# Mutating a minibinder against a bacterial PadR family regulator

The binder covers a patch of a bacterial PadR family transcriptional regulator made of a helical stretch, two neighbouring strands and the loop that joins those strands. This surface mixes exposed aromatic rings and prolines with several arginines. All structures and outcomes here are computed, and no statement about binding has been checked by experiment.

Target sequence: MHGEGGRHGWRGGRGLQRGQIARLIEPCLLILLRDRTAHGYDLIGALGRFGLDPELLDSGLVYRALREMEMAGWVTSDWQVGGAGPPRRVYSLAPAGEAALRAWREELSRTHDFLHRLLDDGIEK

Starting design, a 66-residue minibinder: MSEEEKRRRKARLRRRAERLLRKARRRGNSRMERILEEMLRFLPGYADDLDELEYNLDDIYDALNR

Predicted structure:
């Protein structure tokens, strides 16, 4: 008997589901932009640094997240035009994005502490 | 994505960029006009990043409709 795949996001046999990945994209992008400015294409490639499966990374999800973060004032962008290739956007972290990253750090730290306890007390024993 | 699907998607995005270019000209937005003209000029070279092109057109649409 096969279980209900839709209700087991952590246990679907494929790791993180698309919805869980979408939620985590924001802090990853903020971290990457804290290090340097970048094109959207470069940010998508760099997300592998966090162990995210690139086949599960929909570039549309990443660009949607970038758009939403720009609307929130967390990132800014400018057009790079007149180079050797097509116009591209360069993204930068704004001061409000630094604050958003600090808030994400606190939330992620609480989640990490919970997961650490779960692994220590339950799963490995 | 197959090569045929890429060609069809690119054709749709080209038509969308052409519509946005006409709107940018009507609005007198010369910066967006230049960007869209460059996009259309390089469109054959966009073969591998149509998601980026589509996102950029969404953003231009929003900017022109503010």
């Amino acid at each position: 008997m096969h279980g209900e795949g839709g209700r087991h996001g952590w246990r679907g046999g494929r790791g993180l589901q698309r919805g869980q990945i979408a939620r985590l994209i924001e802090p990853c992008l903020l971290i990457l932009l804290r290090d340097r400015t970048a094109h959207g294409y470069d940010l998508i490639g760099a997300l592998g640094r966090f162990g995210l499966d690139p086949e599960l990374l929909d570039s549309g999800l990443v660009y949607r997240a970038l758009r939403e973060m720009e609307m929130a004032g967390w990132v800014t962008s400018d057009w790079q035009v007149g180079g050797a290739g097509p116009p591209r956007r360069v993204y930068s972290l704004a001061p409000a994005g630094e604050a958003a990253l600090r808030a994400w750090r606190e939330e992620l730290s609480r989640t990490h502490d919970f997961l650490h306890r779960l692994l220590d007390d339950g799963i490995e024993k | 994505m197959s090569e045929e699907e890429k060609r069809r998607r690119k054709a749709r995005l080209r038509r969308r960029a052409e519509r946005l270019l006409r709107k940018a000209r009507r609005r007198g937005n010369s910066r967006m006009e230049r960007i869209l003209e460059e996009m259309l000029r390089f469109l054959p070279g966009y073969a591998d990043d149509l998601d980026e092109l589509e996102y950029n057109l969404d953003d231009i649409y929003d900017a022109l409709n503010r």

At the start, the binder's second helix lies across the target's Trp79 and the loop running from Val81 to Pro87. Its third helix faces the target's Ser59, Tyr63 and Arg67 and also reaches Trp79, Arg88 and Arg89. Each variant adds one mutation to the working design, the best one so far, and is compared with it.

## The second helix and the loop that follows it

The first variant, A47L, enlarges a residue in the loop between the binder's second and third helices. Ala47 makes no lasting contact with the target. Predicted binding is essentially unchanged, and the starting design remains the working design. Leu47 does not engage the target either, so its extra nonpolar surface apparently has nothing to bury itself against.

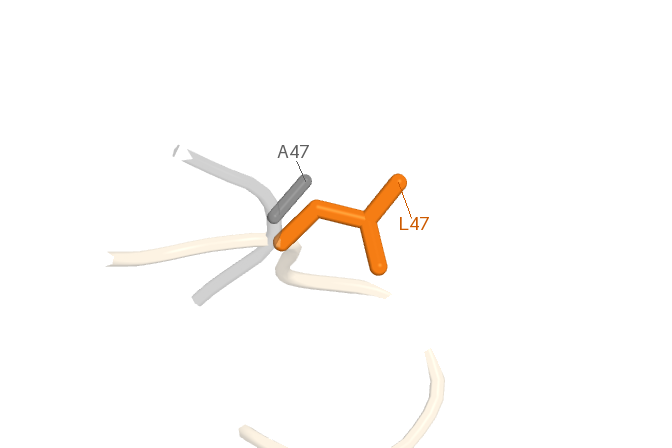
A47L, with no target residue near enough to draw; in the close-ups the old side chain is gray, the new one orange and target residues blue. The close-ups each come from a single predicted structure, whose polar contacts are dashed; only those that persist from model to model count as bonds in the text.

F42I replaces an aromatic ring in the binder's second helix with a branched aliphatic side chain. Phe42 rests against Ala84, Gly85 and Pro86 in the target's loop. The mutation is predicted to weaken binding and is dropped. The variant cannot be placed reliably on the target, so its contacts are unknown. A flat ring plausibly suits a surface of proline and exposed backbone better than the shorter isoleucine does.

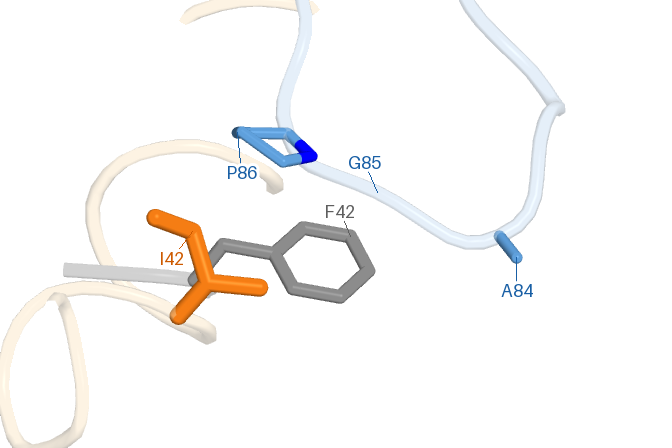
F42I beside the target's Ala84, Gly85 and Pro86.

Back in the binder's loop, D48V exchanges an acid for a small hydrophobic residue. Asp48 has no persistent partner on the target. The result is a predicted gain, and Val48 enters the working design. The valine also stays clear of the target, so contacts do not explain the change. An indirect effect on the loop's shape or charge is possible.

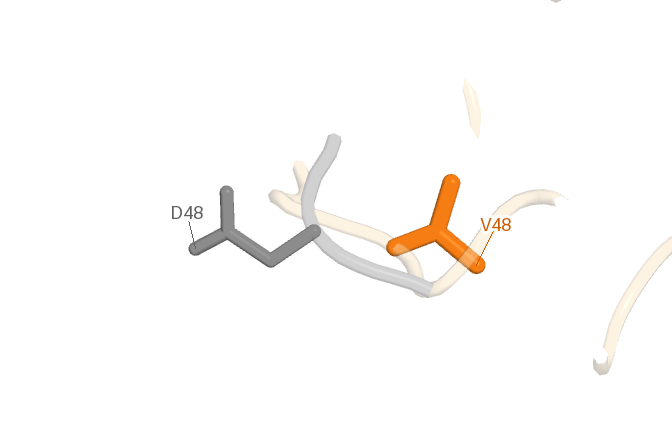
D48V, with the old binder laid onto the new pose and no target residue close enough to draw.

I35L shifts the branch point of a side chain in the binder's second helix, where Ile35 sits against the target's Trp79 and Pro87. The predicted effect is negative, and isoleucine stays. Leu35 touches the same residues, but the binder's Arg31 loses its salt bridge to the target's Asp78, and the binder's Tyr46 comes away from the target's Pro86. The different shape may nudge the helix enough to loosen contacts at both ends.

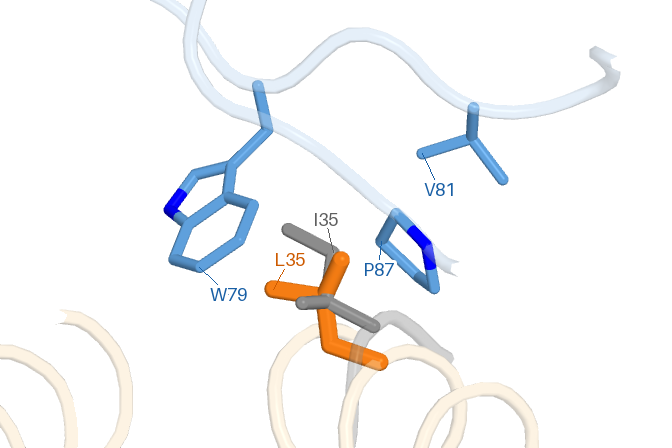
I35L with the target's Trp79, Val81 and Pro87.

## The third helix against the target's strands and helical face

N56Q lengthens an amide side chain in the binder's third helix by one carbon. In the working design, Asn56 is tucked against the target's Trp79 and Arg89. This variant brings a predicted loss and is set aside. Gln56 keeps both neighbours and even adds a hydrogen bond to the backbone of Arg89, so the contacts alone do not account for the result. The site may simply fit a short side chain better.

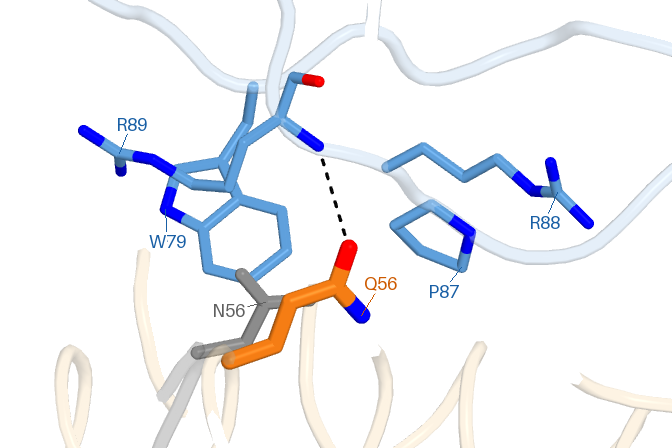
N56Q among the target's Trp79, Pro87, Arg88 and Arg89.

E52W puts a large aromatic residue in place of the binder's Glu52, which leans on the target's Tyr63 and forms a salt bridge with its Arg88. Binding is predicted to weaken, so the glutamate is retained. Trp52 contacts the target's Tyr63 and Trp79 but cannot make the salt bridge. Elsewhere, the binder's Arg34 reaches the target's Val81 and the binder's Asp49 hydrogen bonds to Tyr63, while the binder's Ile35 and Asp51 lose the target's Pro87 and Gly60, respectively. The added aromatic contact seems not to repay the lost charge pair and the rearrangement.

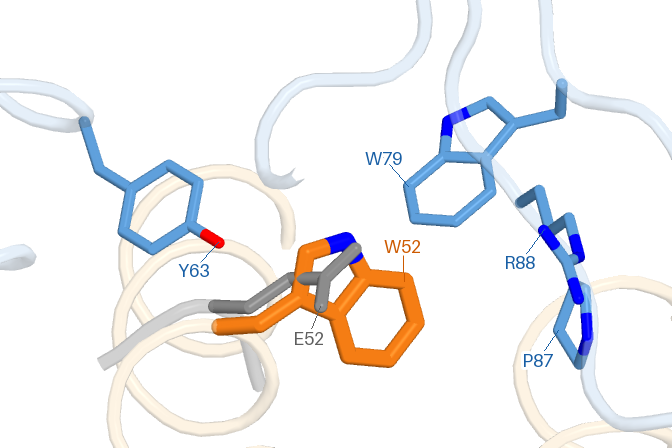
E52W with the target's Tyr63, Trp79, Pro87 and Arg88.

D58E extends the binder's Asp58, which only grazes the target's Arg67, while keeping its charge. The predicted effect is neutral, and the working design keeps aspartate. Glu58 is just as marginally in touch with Arg67, so the extra reach does not appear to create a useful pairing.

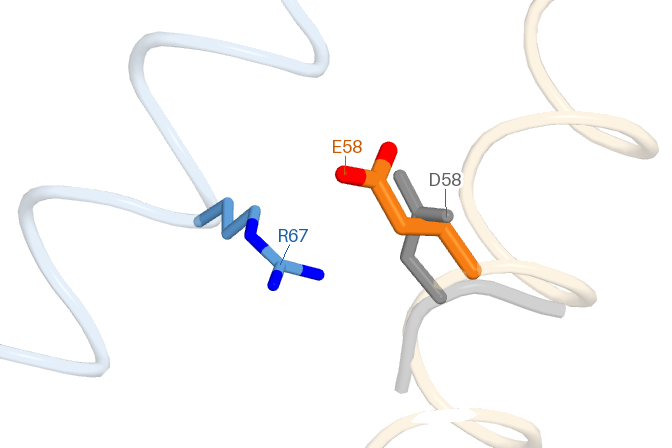
D58E near the target's Arg67.

E52K reverses the charge of the binder's Glu52, the neighbour of the target's Tyr63 and salt bridge partner of its Arg88. The outcome is a predicted loss, and the mutation is not kept. Lys52 still lies against Tyr63, but the salt bridge is gone. The binder's Arg31 gains a hydrogen bond to the backbone of the target's Trp79, and its Arg34 meets the target's Val81, while its Phe42 slips off the target's Ala84. As with tryptophan, the missing acid beside Arg88 is the likely cost.

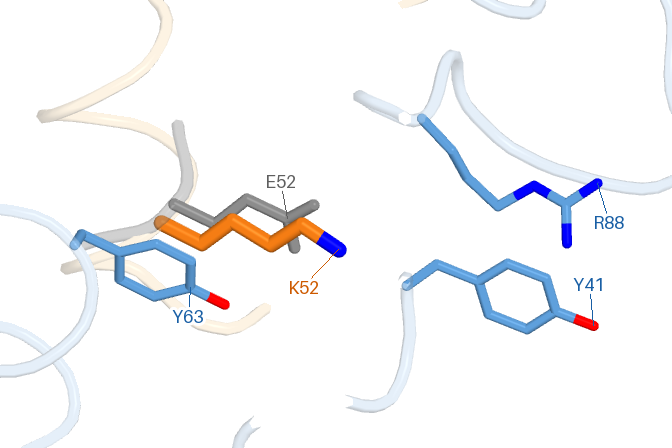
E52K with the target's Tyr41, Tyr63 and Arg88.

N56R introduces a long, positively charged side chain where the binder's Asn56 meets the target's Trp79 and Arg89. It is predicted to weaken binding sharply and is discarded. No dependable binding arrangement emerges for this variant. Together with the glutamine result, this suggests limited room at position 56, and a positive charge near the target's Arg88 and Arg89 could add repulsion to crowding.

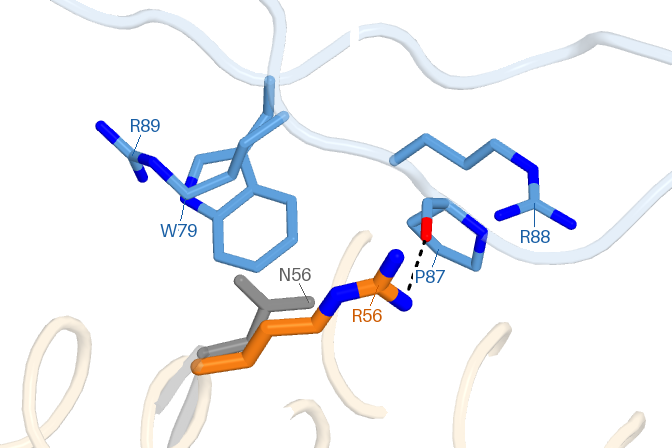
N56R with the target's Trp79, Pro87, Arg88 and Arg89.

## Along the length of the third helix

D51H changes the near end of the binder's third helix. Asp51 rests on the target's Ser59 and Gly60, hydrogen bonding to the serine and to the glycine's backbone, and lies close to the like charge of the target's Asp58. The predicted effect is positive, and His51 joins Val48 in the working design. Histidine stays against Ser59 and Gly60 without those hydrogen bonds, and the binder's Glu52 gains one to the target's Tyr63. Relief of the repulsion between two acids probably outweighs the bonds given up.

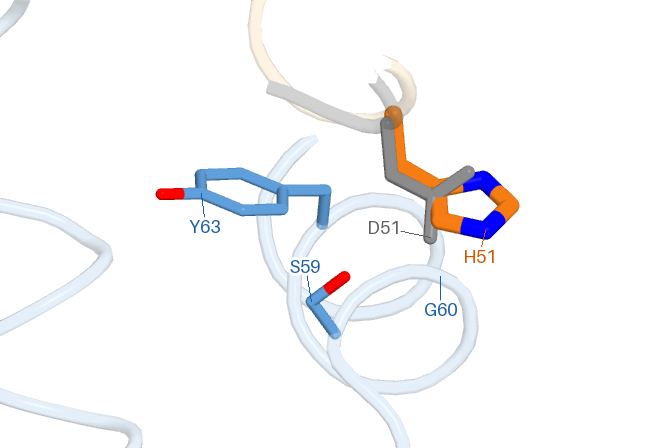
D51H beside the target's Ser59, Gly60 and Tyr63.

Two turns further along, D59T swaps an acid for a small, neutral, branched residue. The binder's Asp59 lies against the target's Arg89 and forms a salt bridge with it. The mutation is predicted to strengthen binding and is carried forward. Thr59 only brushes the target's Arg67, Trp79 and Arg89, and the hydrogen bond from the binder's Glu52 to the target's Tyr63 disappears. These contacts offer no clear reason for the gain. One possibility is that threonine is easier to shield from water than a carboxylate at this spot.

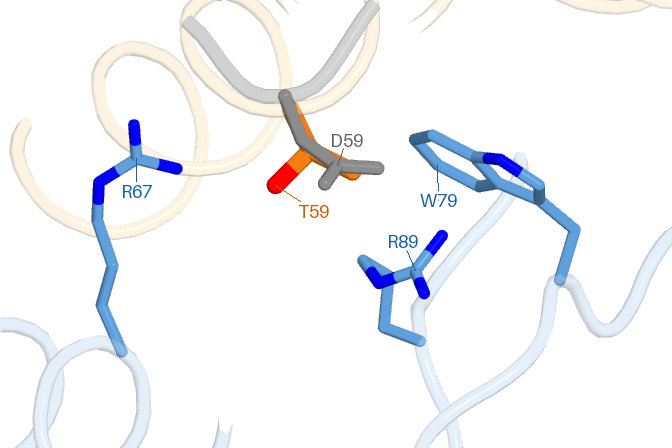
D59T with the target's Arg67, Trp79 and Arg89.

E52N places a shorter, uncharged amide at the binder's position 52, where glutamate still touches the target's Tyr63 and pairs with its Arg88. A large predicted loss follows, and Glu52 remains. Asn52 contacts Tyr63 and hydrogen bonds to it, while the binder's Tyr55 picks up the target's Arg89 and a hydrogen bond to its Tyr91. Tryptophan, lysine and asparagine all forfeit the Arg88 salt bridge, which points to that pair as the common cause. The contacts leave unexplained why asparagine costs so much.

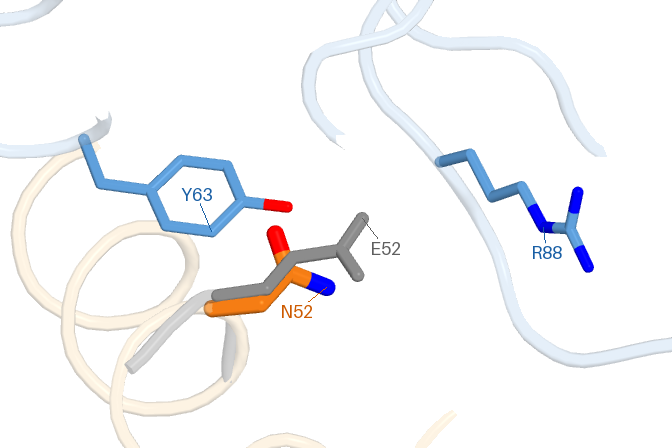
E52N with the target's Tyr63 and Arg88.

Y61E turns an aromatic residue of the binder's third helix into an acid. Tyr61 has no regular contact with the target. There is no appreciable change in predicted binding, and tyrosine is left in place. Glu61 finds no partner either, consistent with a position outside the interface.

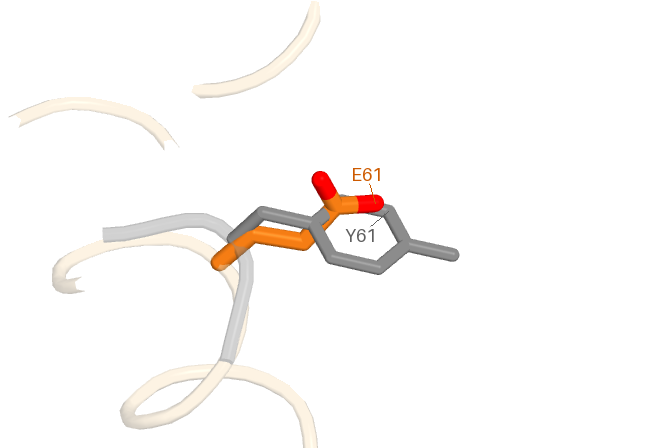
Y61E, with no target residue within drawing range.

## The end of the interface around the target's Ser59 and Tyr63

H51F substitutes a nonpolar ring for the binder's His51, which in the current working design sits on the target's Ser59 and Gly60 and hydrogen bonds to its Asp58. Predicted binding holds roughly level, so histidine stays. Phe51 covers Ser59 and Gly60 without the hydrogen bond, and the binder's Glu52 regains its bond to the target's Tyr63. The link from histidine to Asp58 therefore looks dispensable.

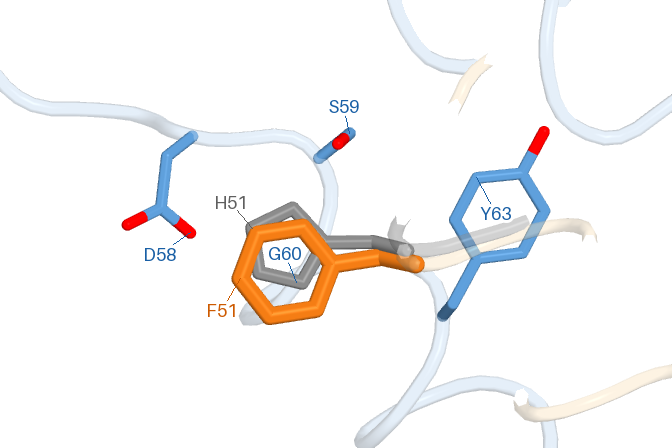
H51F with the target's Asp58, Ser59, Gly60 and Tyr63.

H51S trades the same binder histidine, with its contacts to the target's Asp58, Ser59 and Gly60, for a small hydroxyl side chain. This gives neither a predicted gain nor a loss, and the working design is unchanged. Ser51 makes only glancing contact with the target's Ser59, Gly60 and Tyr63. Even a ring seems unnecessary here.

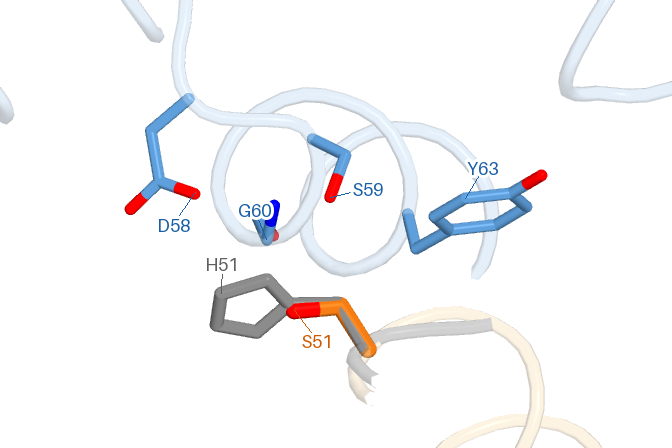
H51S beside the target's Asp58, Ser59, Gly60 and Tyr63.

H51D restores the binder's original aspartate in place of the histidine that bonds to the target's Asp58 and covers Ser59 and Gly60. The predicted effect is negative, and His51 is kept. Asp51 recovers its hydrogen bonds to Ser59 and the Gly60 backbone, along with its closeness to the target's Asp58. Since histidine, phenylalanine and serine perform alike, the simplest inference is that this position mainly needs to avoid a negative charge.

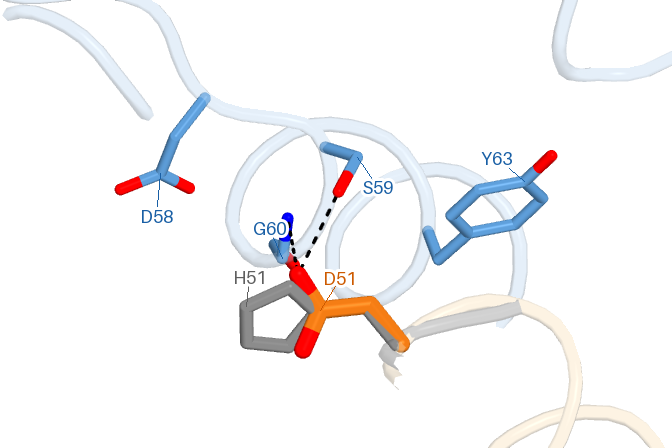
H51D with the target's Asp58, Ser59, Gly60 and Tyr63.

Y55S removes a large ring from the middle of the binder's third helix, where Tyr55 lies against the target's Tyr63 and Arg67. The variant yields a predicted gain and becomes the working design. Ser55 keeps the contact with Tyr63 and gives up Arg67, while the binder's Thr59 now settles against the target's Trp79. The tyrosine may have been holding the helix away from the target, with serine allowing a closer fit.

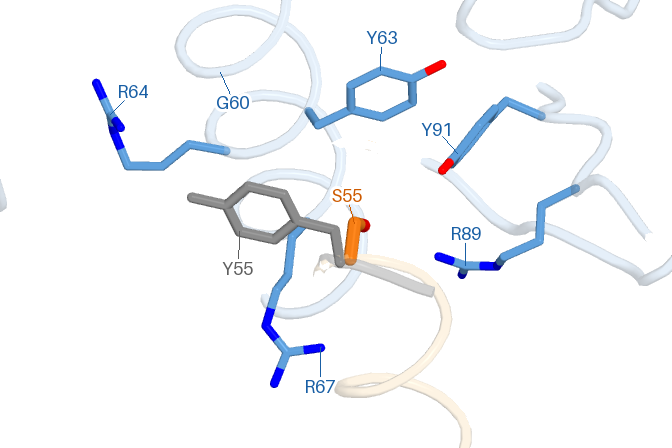
Y55S with the target's Gly60, Tyr63, Arg64, Arg67, Arg89 and Tyr91.

## The complete interface

The best design overall carries D48V, D51H, Y55S and D59T. Together they give a large predicted gain over the starting design, and the interface is modelled with confidence.

Final design: MSEEEKRRRKARLRRRAERLLRKARRRGNSRMERILEEMLRFLPGYAVDLHELESNLDTIYDALNR

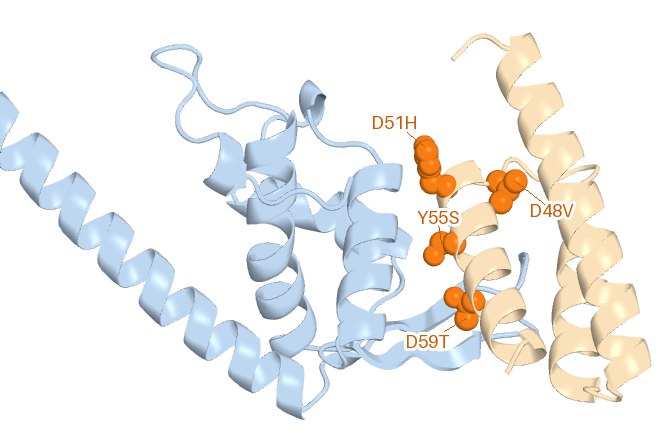
The whole final complex, with the target in pale blue, the binder in pale orange and the side chains that differ from the start as orange spheres.

The predictions favor a binder that covers the target's Trp79 and its Ala84 to Pro87 loop with well-fitted nonpolar side chains. The binder's Ile35, Met39 and Ile60 surround Trp79, and its Phe42 and Tyr46 lie along the loop. Shape appears to matter, since isoleucine is preferred to leucine at 35 and phenylalanine to isoleucine at 42.

Among the charged contacts, the strongest case is for glutamate at binder position 52, paired with the target's Arg88. The binder's Arg31 and Asp62 also form salt bridges, to the target's Asp78 and Arg67, though neither was mutated. Toward the target's Tyr63, Trp79 and Arg89, the predictions favor compact, neutral, polar residues on the binder: Ser55, Asn56 and Thr59. Valine is favored over aspartate at binder position 48 for reasons the contacts do not reveal, while positions 47, 58 and 61 are indifferent to the changes tried.

The predictions argue against an acid at binder position 51 beside the target's Asp58, a longer or positively charged side chain at 56, and giving up the acid at 52. They also caution against judging a mutation by the bonds it adds, because on this surface a new hydrogen bond can accompany a predicted loss and a broken salt bridge a predicted gain.